Side-chain choices in a nanobody against a Burkholderiales response regulator

The target is a response regulator from Burkholderiales, or possibly one domain of it. The modelled binding site is a largely hydrophobic helical surface with a few polar side chains, together with a neighbouring loop.

Target sequence: MPDSQQFPDTVPNPHPAGRLLYIEDNPVNQLVVQELVAQRPQLSLDCADDGAQGLARARELRPDLILLDMQLPDVDGYEVLRRLRLDPLTAAIPCIALSANAMPEDIRRALSAGFADYWTKPIDFKRFLAGLDARFPTGV

Starting nanobody: QLQLVESGGGLVQAGGSLRLSCTASGSTIVMGWFRQGPGKEREFVAVIGSLLGRTYYVDSVKGRFTISRDNAKNTLYLQMNSLKSEDTAVYYCAAVESEGTPNGYWGKGTRVTVSS

This is the structural model for those sequences.
Amino acid sequence: MPDSQQFPDTVPNPHPAGRLLYIEDNPVNQLVVQELVAQRPQLSLDCADDGAQGLARARELRPDLILLDMQLPDVDGYEVLRRLRLDPLTAAIPCIALSANAMPEDIRRALSAGFADYWTKPIDFKRFLAGLDARFPTGV
Amino acid sequence: QLQLVESGGGLVQAGGSLRLSCTASGSTIVMGWFRQGPGKEREFVAVIGSLLGRTYYVDSVKGRFTISRDNAKNTLYLQMNSLKSEDTAVYYCAAVESEGTPNGYWGKGTRVTVSS
């Protein structure tokens, strides 16, 4: 269970290069994204079932990236982002909006609110993995 | 285009068991079962991830139904135990293709009738 708590060692350690948090209430969508991320063994993924759990998990895990479904049962995704930015422990974590809304004004609104990117649904698997690879290159 | 072929439906008495199968013609990232009872909307039953094997079930079938997959045969199973009359439905295999833009695919369904 290699979460991102400590990097104090000089001994080689198969630590994930990046820890992701996916906030999504649909368990089928969670399984799809889990299967996609598993194709990158250097990444780890945790899921949260709603906005409240997502906020708590973000504080606990301090992930390197949050993937946020904008349609959550308890709270709107913009409010989740606002709360993340108000908490010093999570304020710097980049957050990508995921949404079925693909109108240009929806995208512009999300980026203006401070989302690092906006990925439309249905998820294009090749573009999804390429987006992760750009943020978490395997490097040498 | 991904094709899904279900089998294993039939008539069974309450308390009995039945095993459904679904063979996929290509690679999938997730597969699952949905069902549609008489006069009802199609509802989710169970899902399994093709690589990690993680599962999720609707509450009404937990402990009675087991979803599983044989990756070598590209075949999805649903073991249904302790069947109840409310399990009577057409059961549909569903899958998300693993390549390209993820499209959902449905089988034609297999009928399960649970008699008392």
């Amino acid at each position: 269970m290699p979460d991102s708590q400590q990097f104090p060692d000089t001994v080689p350690n198969p630590h994930p290069a990046g820890r992701l948090l996916y906030i999504e209430d649909n368990p089928v969508n969670q399984l799809v994204v889990q299967e996609l991320v598993a194709q990158r063994p250097q990444l780890s993924l945790d899921c949260a079932d709603d906005g409240a759990q997502g906020l708590a998990r973000a504080r606990e895990l301090r992930p390197d990236l949050i993937l946020l479904d904008m349609q959550l049962p308890d709270v709107d995704g913009y409010e989740v982002l606002r709360r993340l930015r108000l908490d010093p422990l999570t304020a710097a974590i980049p957050c990508i909006a995921l949404s079925a809304n693909a109108m240009p004004e929806d995208i512009r609104r999300a980026l203006s609110a401070g989302f690092a990117d906006y990925w439309t649904k249905p998820i294009d698997f090749k573009r999804f993995l390429a987006g992760l690879d750009a943020r978490f290159p395997t490097g040498v | 285009q991904l094709q899904l072929v279900e089998s294993g439906g039939g008539l069974v008495q309450a308390g009995g068991s039945l095993r459904l199968s679904c063979t996929a013609s290509g690679s999938t990232i997730v597969m699952g079962w949905f069902r549609q009872g008489p006069g009802k909307e199609r509802e989710f039953v169970a899902v399994i991830g093709s690589l990690l094997g993680r599962t999720y079930y609707v509450d009404s079938v937990k402990g009675r139904f087991t979803i599983s997959r044989d990756n070598a045969k590209n075949t999805l199973y649903l073991q249904m135990n302790s069947l109840k009359s409310e399990d009577t439905a057409v059961y549909y295999c569903a899958a998300v293709e693993s390549e390209g833009t993820p499209n959902g695919y449905w089988g034609k369904g297999t009928r399960v009738t649970v008699s008392s």

Every structure and binding outcome here is computed, and none is measured. Residues are numbered sequentially along each chain, with no antibody numbering scheme. Each mutant is made from, and compared with, the best binder so far, called the baseline.

1. Binder Gly104 has no steady contact with the target. Would the p.Gly104Leu mutant be a stronger or a weaker candidate for binding? Result: Stronger, by prediction, and it becomes the baseline. Leucine makes no steady contact either, so the contacts do not explain the gain.

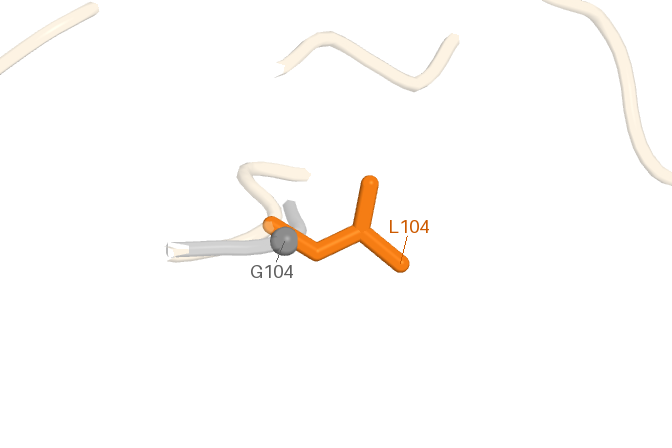
The p.Gly104Leu site, with the old residue gray and the new orange; target residues, blue in close-ups, are too distant to be drawn. Dashes in these pictures mark polar contacts in a single prediction; the text goes by what most predictions agree on, which may be fewer bonds.

2. Binder Ile29 rests against target Glu35, Leu36 and Phe125. Which way does affinity move with p.Ile29Trp? Result: Predicted affinity falls steeply, and isoleucine stays. The mutant cannot be placed reliably on the target. The indole ring is probably too large for the space between these residues.

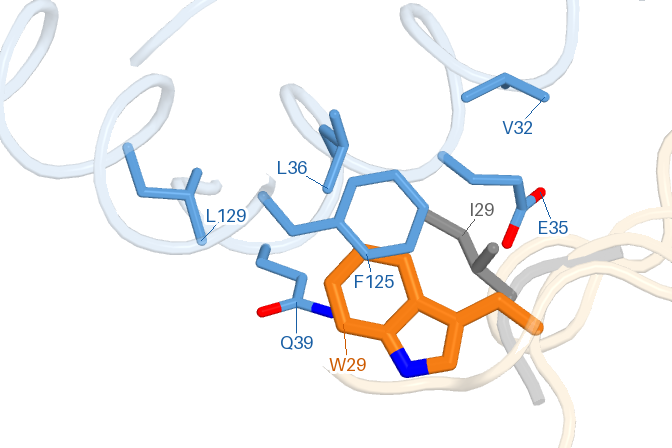
The p.Ile29Trp site with target Val32, Glu35, Leu36 and Phe125.

3. Binder Glu97 only grazes target Phe125. Would you expect p.Glu97Ala to destabilise the complex? Result: No, the complex is predicted to be much more stable, and the mutation is kept. Alanine also just grazes Phe125, but binder Phe44 now meets target Pro27, while binder Tyr56 hydrogen-bonds to target Gln30 and touches Leu31. Removing a charged, longer side chain near a hydrophobic surface may let the binder settle better.

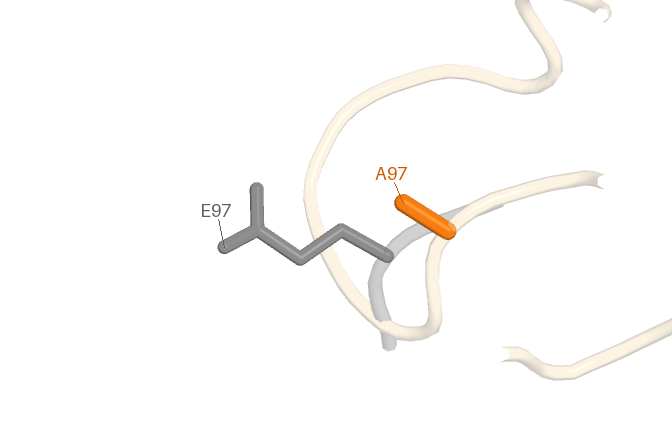
The p.Glu97Ala site, with no target residue near enough to draw.

4. The new binder Ala97 has only that marginal contact with target Phe125. Is p.Ala97Phe a gain or a loss for binding, in your view? Result: A predicted loss, so alanine stays. The ring engages Phe125 no better. Binder Ile29 loses target Leu36, binder Thr101 loses target Asp124, and the backbone hydrogen bond from binder Gly100 to target Phe125 disappears. With glutamate and phenylalanine both trailing alanine, this position seems to prefer a small residue.

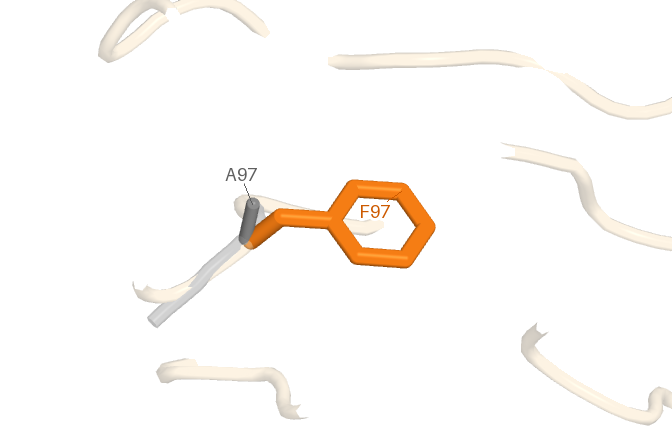
The p.Ala97Phe site, with no target residue near enough to draw.

5. Binder Thr101 lies against target Asp124. Would p.Thr101Val make a stronger or a weaker candidate? Result: Far weaker, as modelled, and threonine stays. Valine contacts target Pro122 instead, and binder Pro102 picks up target Ile123. Replacing a hydroxyl with a methyl may shift the loop unfavourably, at least with its present neighbours.

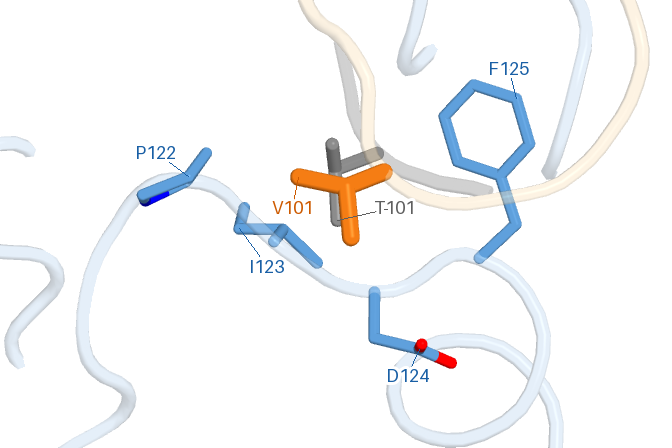
The p.Thr101Val site with target Pro122, Ile123, Asp124 and Phe125.

6. Binder Pro102 sits against target Pro122 and Phe125. In which direction does p.Pro102Ala move affinity? Result: Upward, in the prediction, and the mutation joins the baseline. Alanine touches target Ile123 and Phe125 and forms a backbone-to-backbone hydrogen bond with Ile123. Binder Val47 gains target Pro27 and binder Asn103 gains target Pro122, although binder Ser50 and Val96 lose their respective links to target Glu35 and Phe125. The likely advantage is that alanine has the backbone NH that proline lacks, letting the two loops pair.

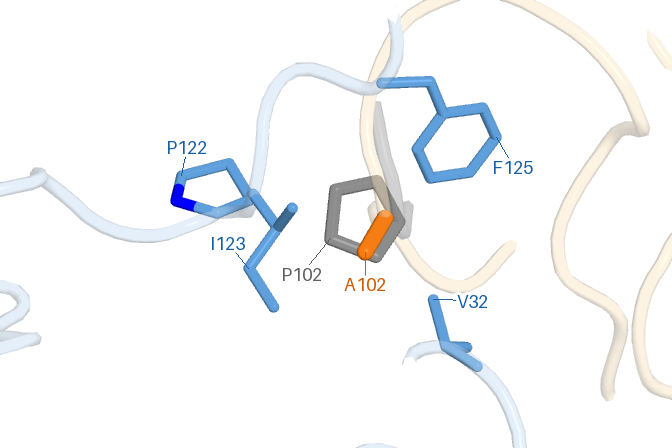
The p.Pro102Ala site with target Val32, Pro122, Ile123 and Phe125.

7. Binder Arg54 lies along target Leu31 and Gln34, hydrogen-bonding to the latter. Would you expect p.Arg54Lys to destabilise the complex? Result: No, computed stability is about the same, and the baseline stands. Lysine keeps Leu31 but loses Gln34, and binder Ala102 loses its packing against target Ile123. The bond to Gln34 appears dispensable, perhaps because water can replace it.

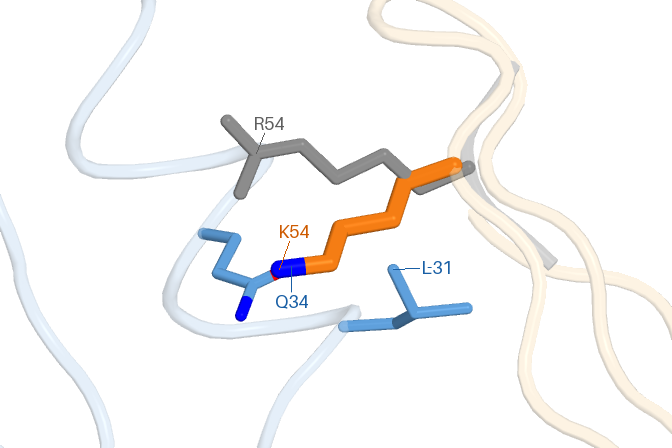
The p.Arg54Lys site with target Leu31 and Gln34.

8. Binder Val47 touches target Pro27 and Leu31. Would you call p.Val47Leu a gain or a loss? Result: Neither; the prediction is a wash, and valine stays. Leucine keeps both contacts and adds target Val28. Binder Ser50, Tyr56 and Ala102 also gain links to target Glu35, Gln30 and Val32, respectively. Either aliphatic residue seems to cover this patch adequately.

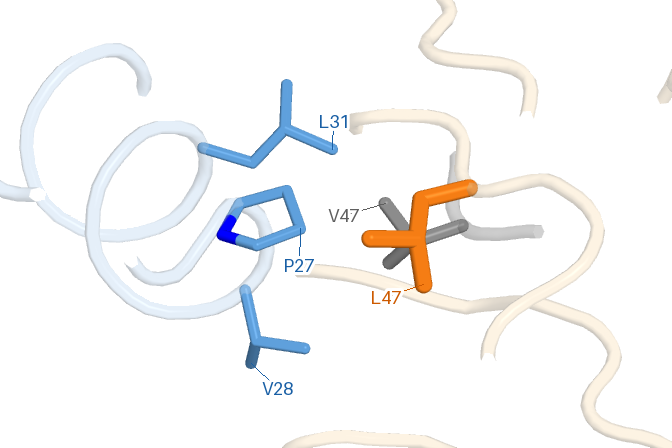
The p.Val47Leu site with target Pro27, Val28 and Leu31.

9. Binder Thr101, now beside Ala102, touches target Pro122 and Asp124. Would p.Thr101Val make a stronger or a weaker candidate on this baseline? Result: Neither; it is predicted to be about equivalent, and threonine stays. Valine retains both contacts. Only binder position 102 differs from the fifth mutant, so the earlier penalty seems to depend on proline, whose rigidity may leave the loop less able to adjust.

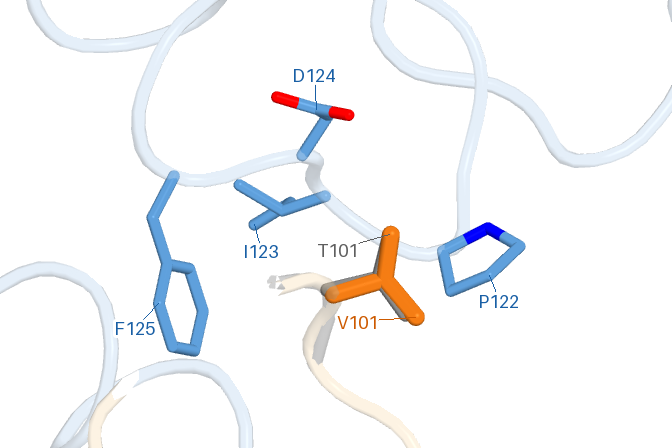
The p.Thr101Val site alongside target Pro122, Ile123, Asp124 and Phe125.

10. Binder Val30 nestles against target Leu31 and Val32. Where does affinity go with p.Val30Lys? Result: Sharply downward, by prediction, and valine stays. No dependable bound arrangement emerges. Lysine probably brings a charge onto hydrophobic side chains that cannot compensate for its lost water.

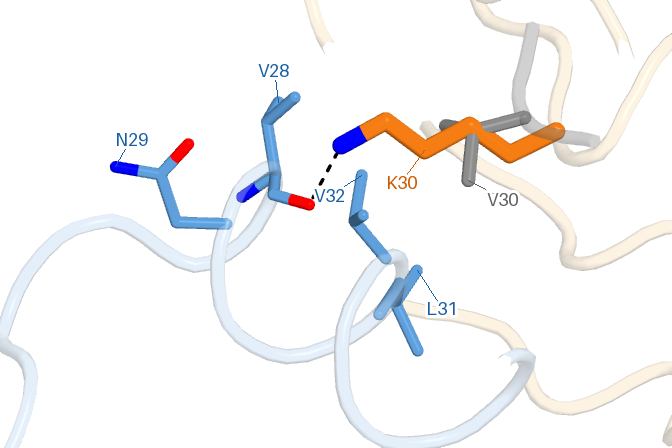
The p.Val30Lys site with target Val28, Asn29, Leu31 and Val32.

11. Binder Ser50 just brushes target Glu35. Should p.Ser50Leu destabilise the complex? Result: No, modelled stability stays about level, and serine remains. Leucine hydrogen-bonds to Glu35 through its backbone, while binder Leu52 loses its packing against that residue. These changes may offset each other, and the larger side chain finds no packing partner on the target.

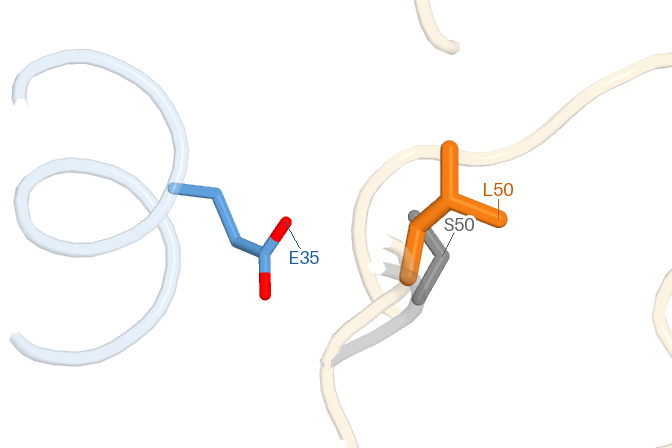
The p.Ser50Leu site with target Glu35.

12. Binder Ile29 still contacts target Glu35, Leu36 and Phe125. Is p.Ile29Leu a gain or a loss? Result: Neither, as computed, so the baseline holds. Leucine keeps those contacts and adds target Val32. Binder Phe44 and Val47 reach target Val28, and the backbone of binder Ser50 bonds to target Glu35. Set beside tryptophan, this suggests room for a medium aliphatic side chain with either branching pattern.

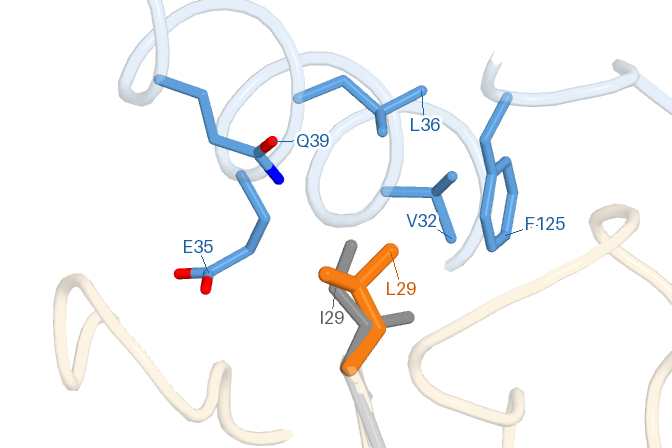
The p.Ile29Leu site with target Val32, Glu35, Leu36 and Phe125.

13. Binder Asn103 leans on target Pro122. Would p.Asn103Pro give a stronger or a weaker candidate? Result: Weaker, by prediction, and asparagine stays. Proline has no steady target contact, and binder Ala102 stops packing against target Ile123. The ring probably constrains the backbone in a way that fits the target loop less well.

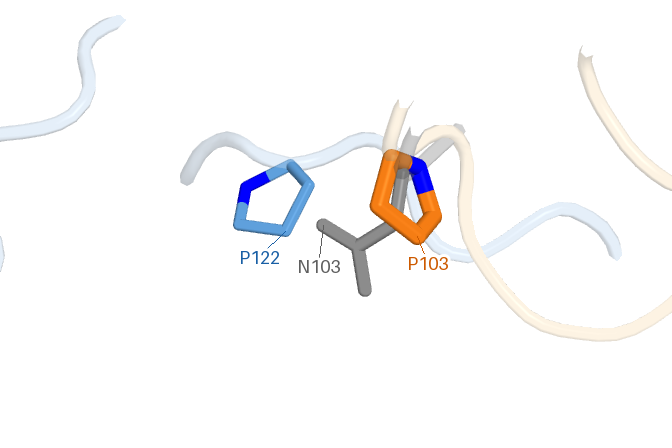
The p.Asn103Pro site with target Pro122.

14. Binder Leu51 hydrogen-bonds through its backbone to target Glu35. Which way does affinity move with p.Leu51Ile? Result: Predicted affinity essentially stays put, and leucine is retained. Isoleucine preserves the bond and adds some packing against Glu35. A backbone interaction is presumably indifferent to so modest a side-chain change.

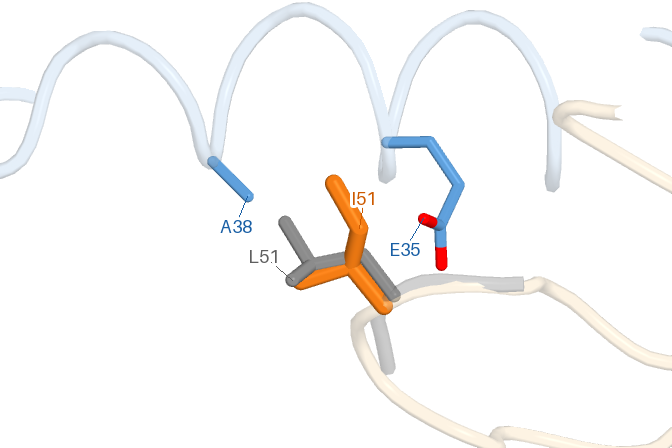
The p.Leu51Ile site with target Glu35 and Ala38.

15. Binder Leu104 now skims target Val28. Would you expect the reversal p.Leu104Gly to destabilise the complex? Result: Yes, the complex is predicted to be less stable, and leucine stays. Glycine has no steady target contact, though binder Val47 gains target Val28. Again the contacts offer little explanation. Leucine may help by making the binder loop less flexible than glycine does.

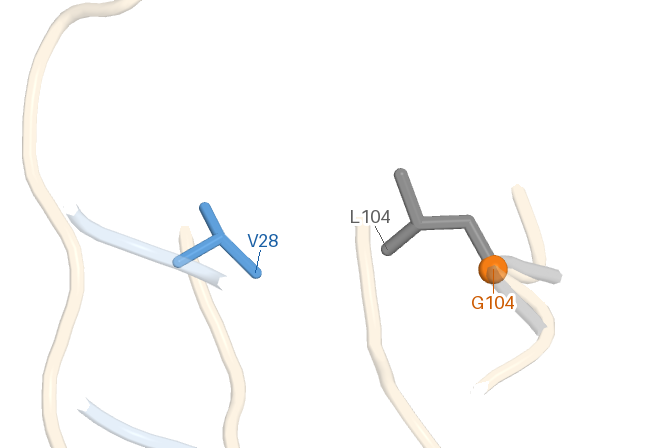
The p.Leu104Gly site with target Val28.

16. Binder Ala102 touches target Ile123 and Phe125 and pairs with the Ile123 backbone. Is p.Ala102Trp a gain or a loss, in your view? Result: A large predicted loss, so alanine stays. Tryptophan keeps those interactions, hydrogen-bonds to target Asn29 and presses against target Asn29, Val32 and Val33. Binder Val96 also regains target Phe125. The added contacts do not account for the loss, but fitting so large a ring may strain the interface.

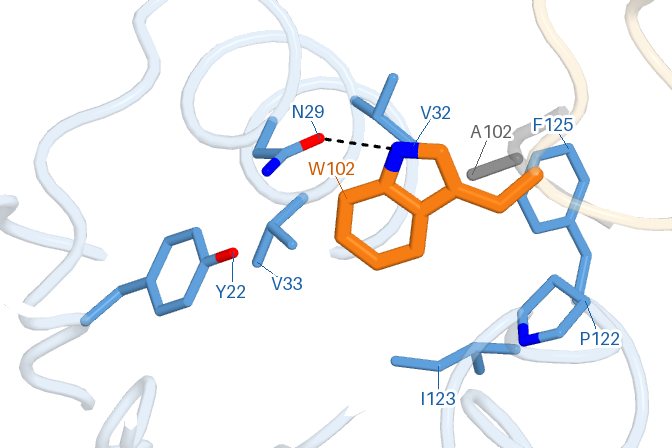
The p.Ala102Trp site with target Asn29, Val32, Val33, Ile123 and Phe125.

The best design overall carries p.Glu97Ala, p.Pro102Ala and p.Gly104Leu. It is predicted to bind far better than the start, and its interface is modelled with confidence.

Final nanobody: QLQLVESGGGLVQAGGSLRLSCTASGSTIVMGWFRQGPGKEREFVAVIGSLLGRTYYVDSVKGRFTISRDNAKNTLYLQMNSLKSEDTAVYYCAAVASEGTANLYWGKGTRVTVSS

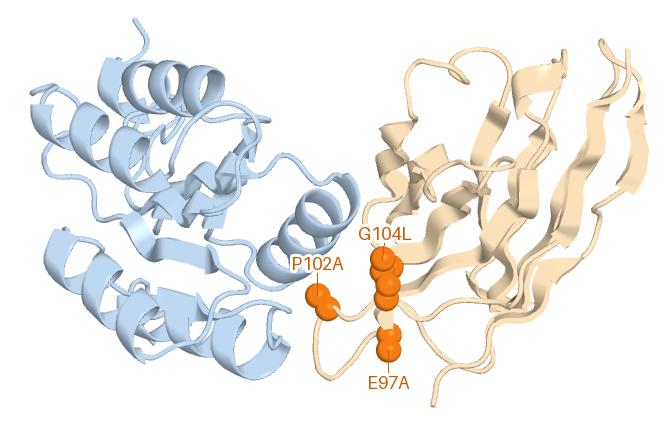
The whole final complex, with the target pale blue, the binder pale orange and the side chains that differ from the start as orange spheres.

What, then, does this target want from a binder? Along its helix, the predictions favour hydrophobic cover: isoleucine or leucine at binder position 29 against target Leu36 and nearby Phe125, and valine at binder position 30 against target Leu31 and Val32. Valine or leucine serves at binder position 47, over target Pro27 and Leu31. The backbones of binder residues 51 and 52 hold target Glu35, and the substitutions tried at binder positions 50, 51 and 54 make little difference.

At the target loop and adjoining Phe125, the predictions favour backbone pairing through binder Gly100 and Ala102, with Asn103 alongside. With that alanine present, binder position 101 accepts threonine or valine. Small, neutral alanine at binder position 97 and leucine at 104 are also favoured despite scant direct contact. The binder residues to avoid are tryptophan at 29 or 102, lysine at 30, glutamate or phenylalanine at 97, proline at 102 or 103, and glycine at 104.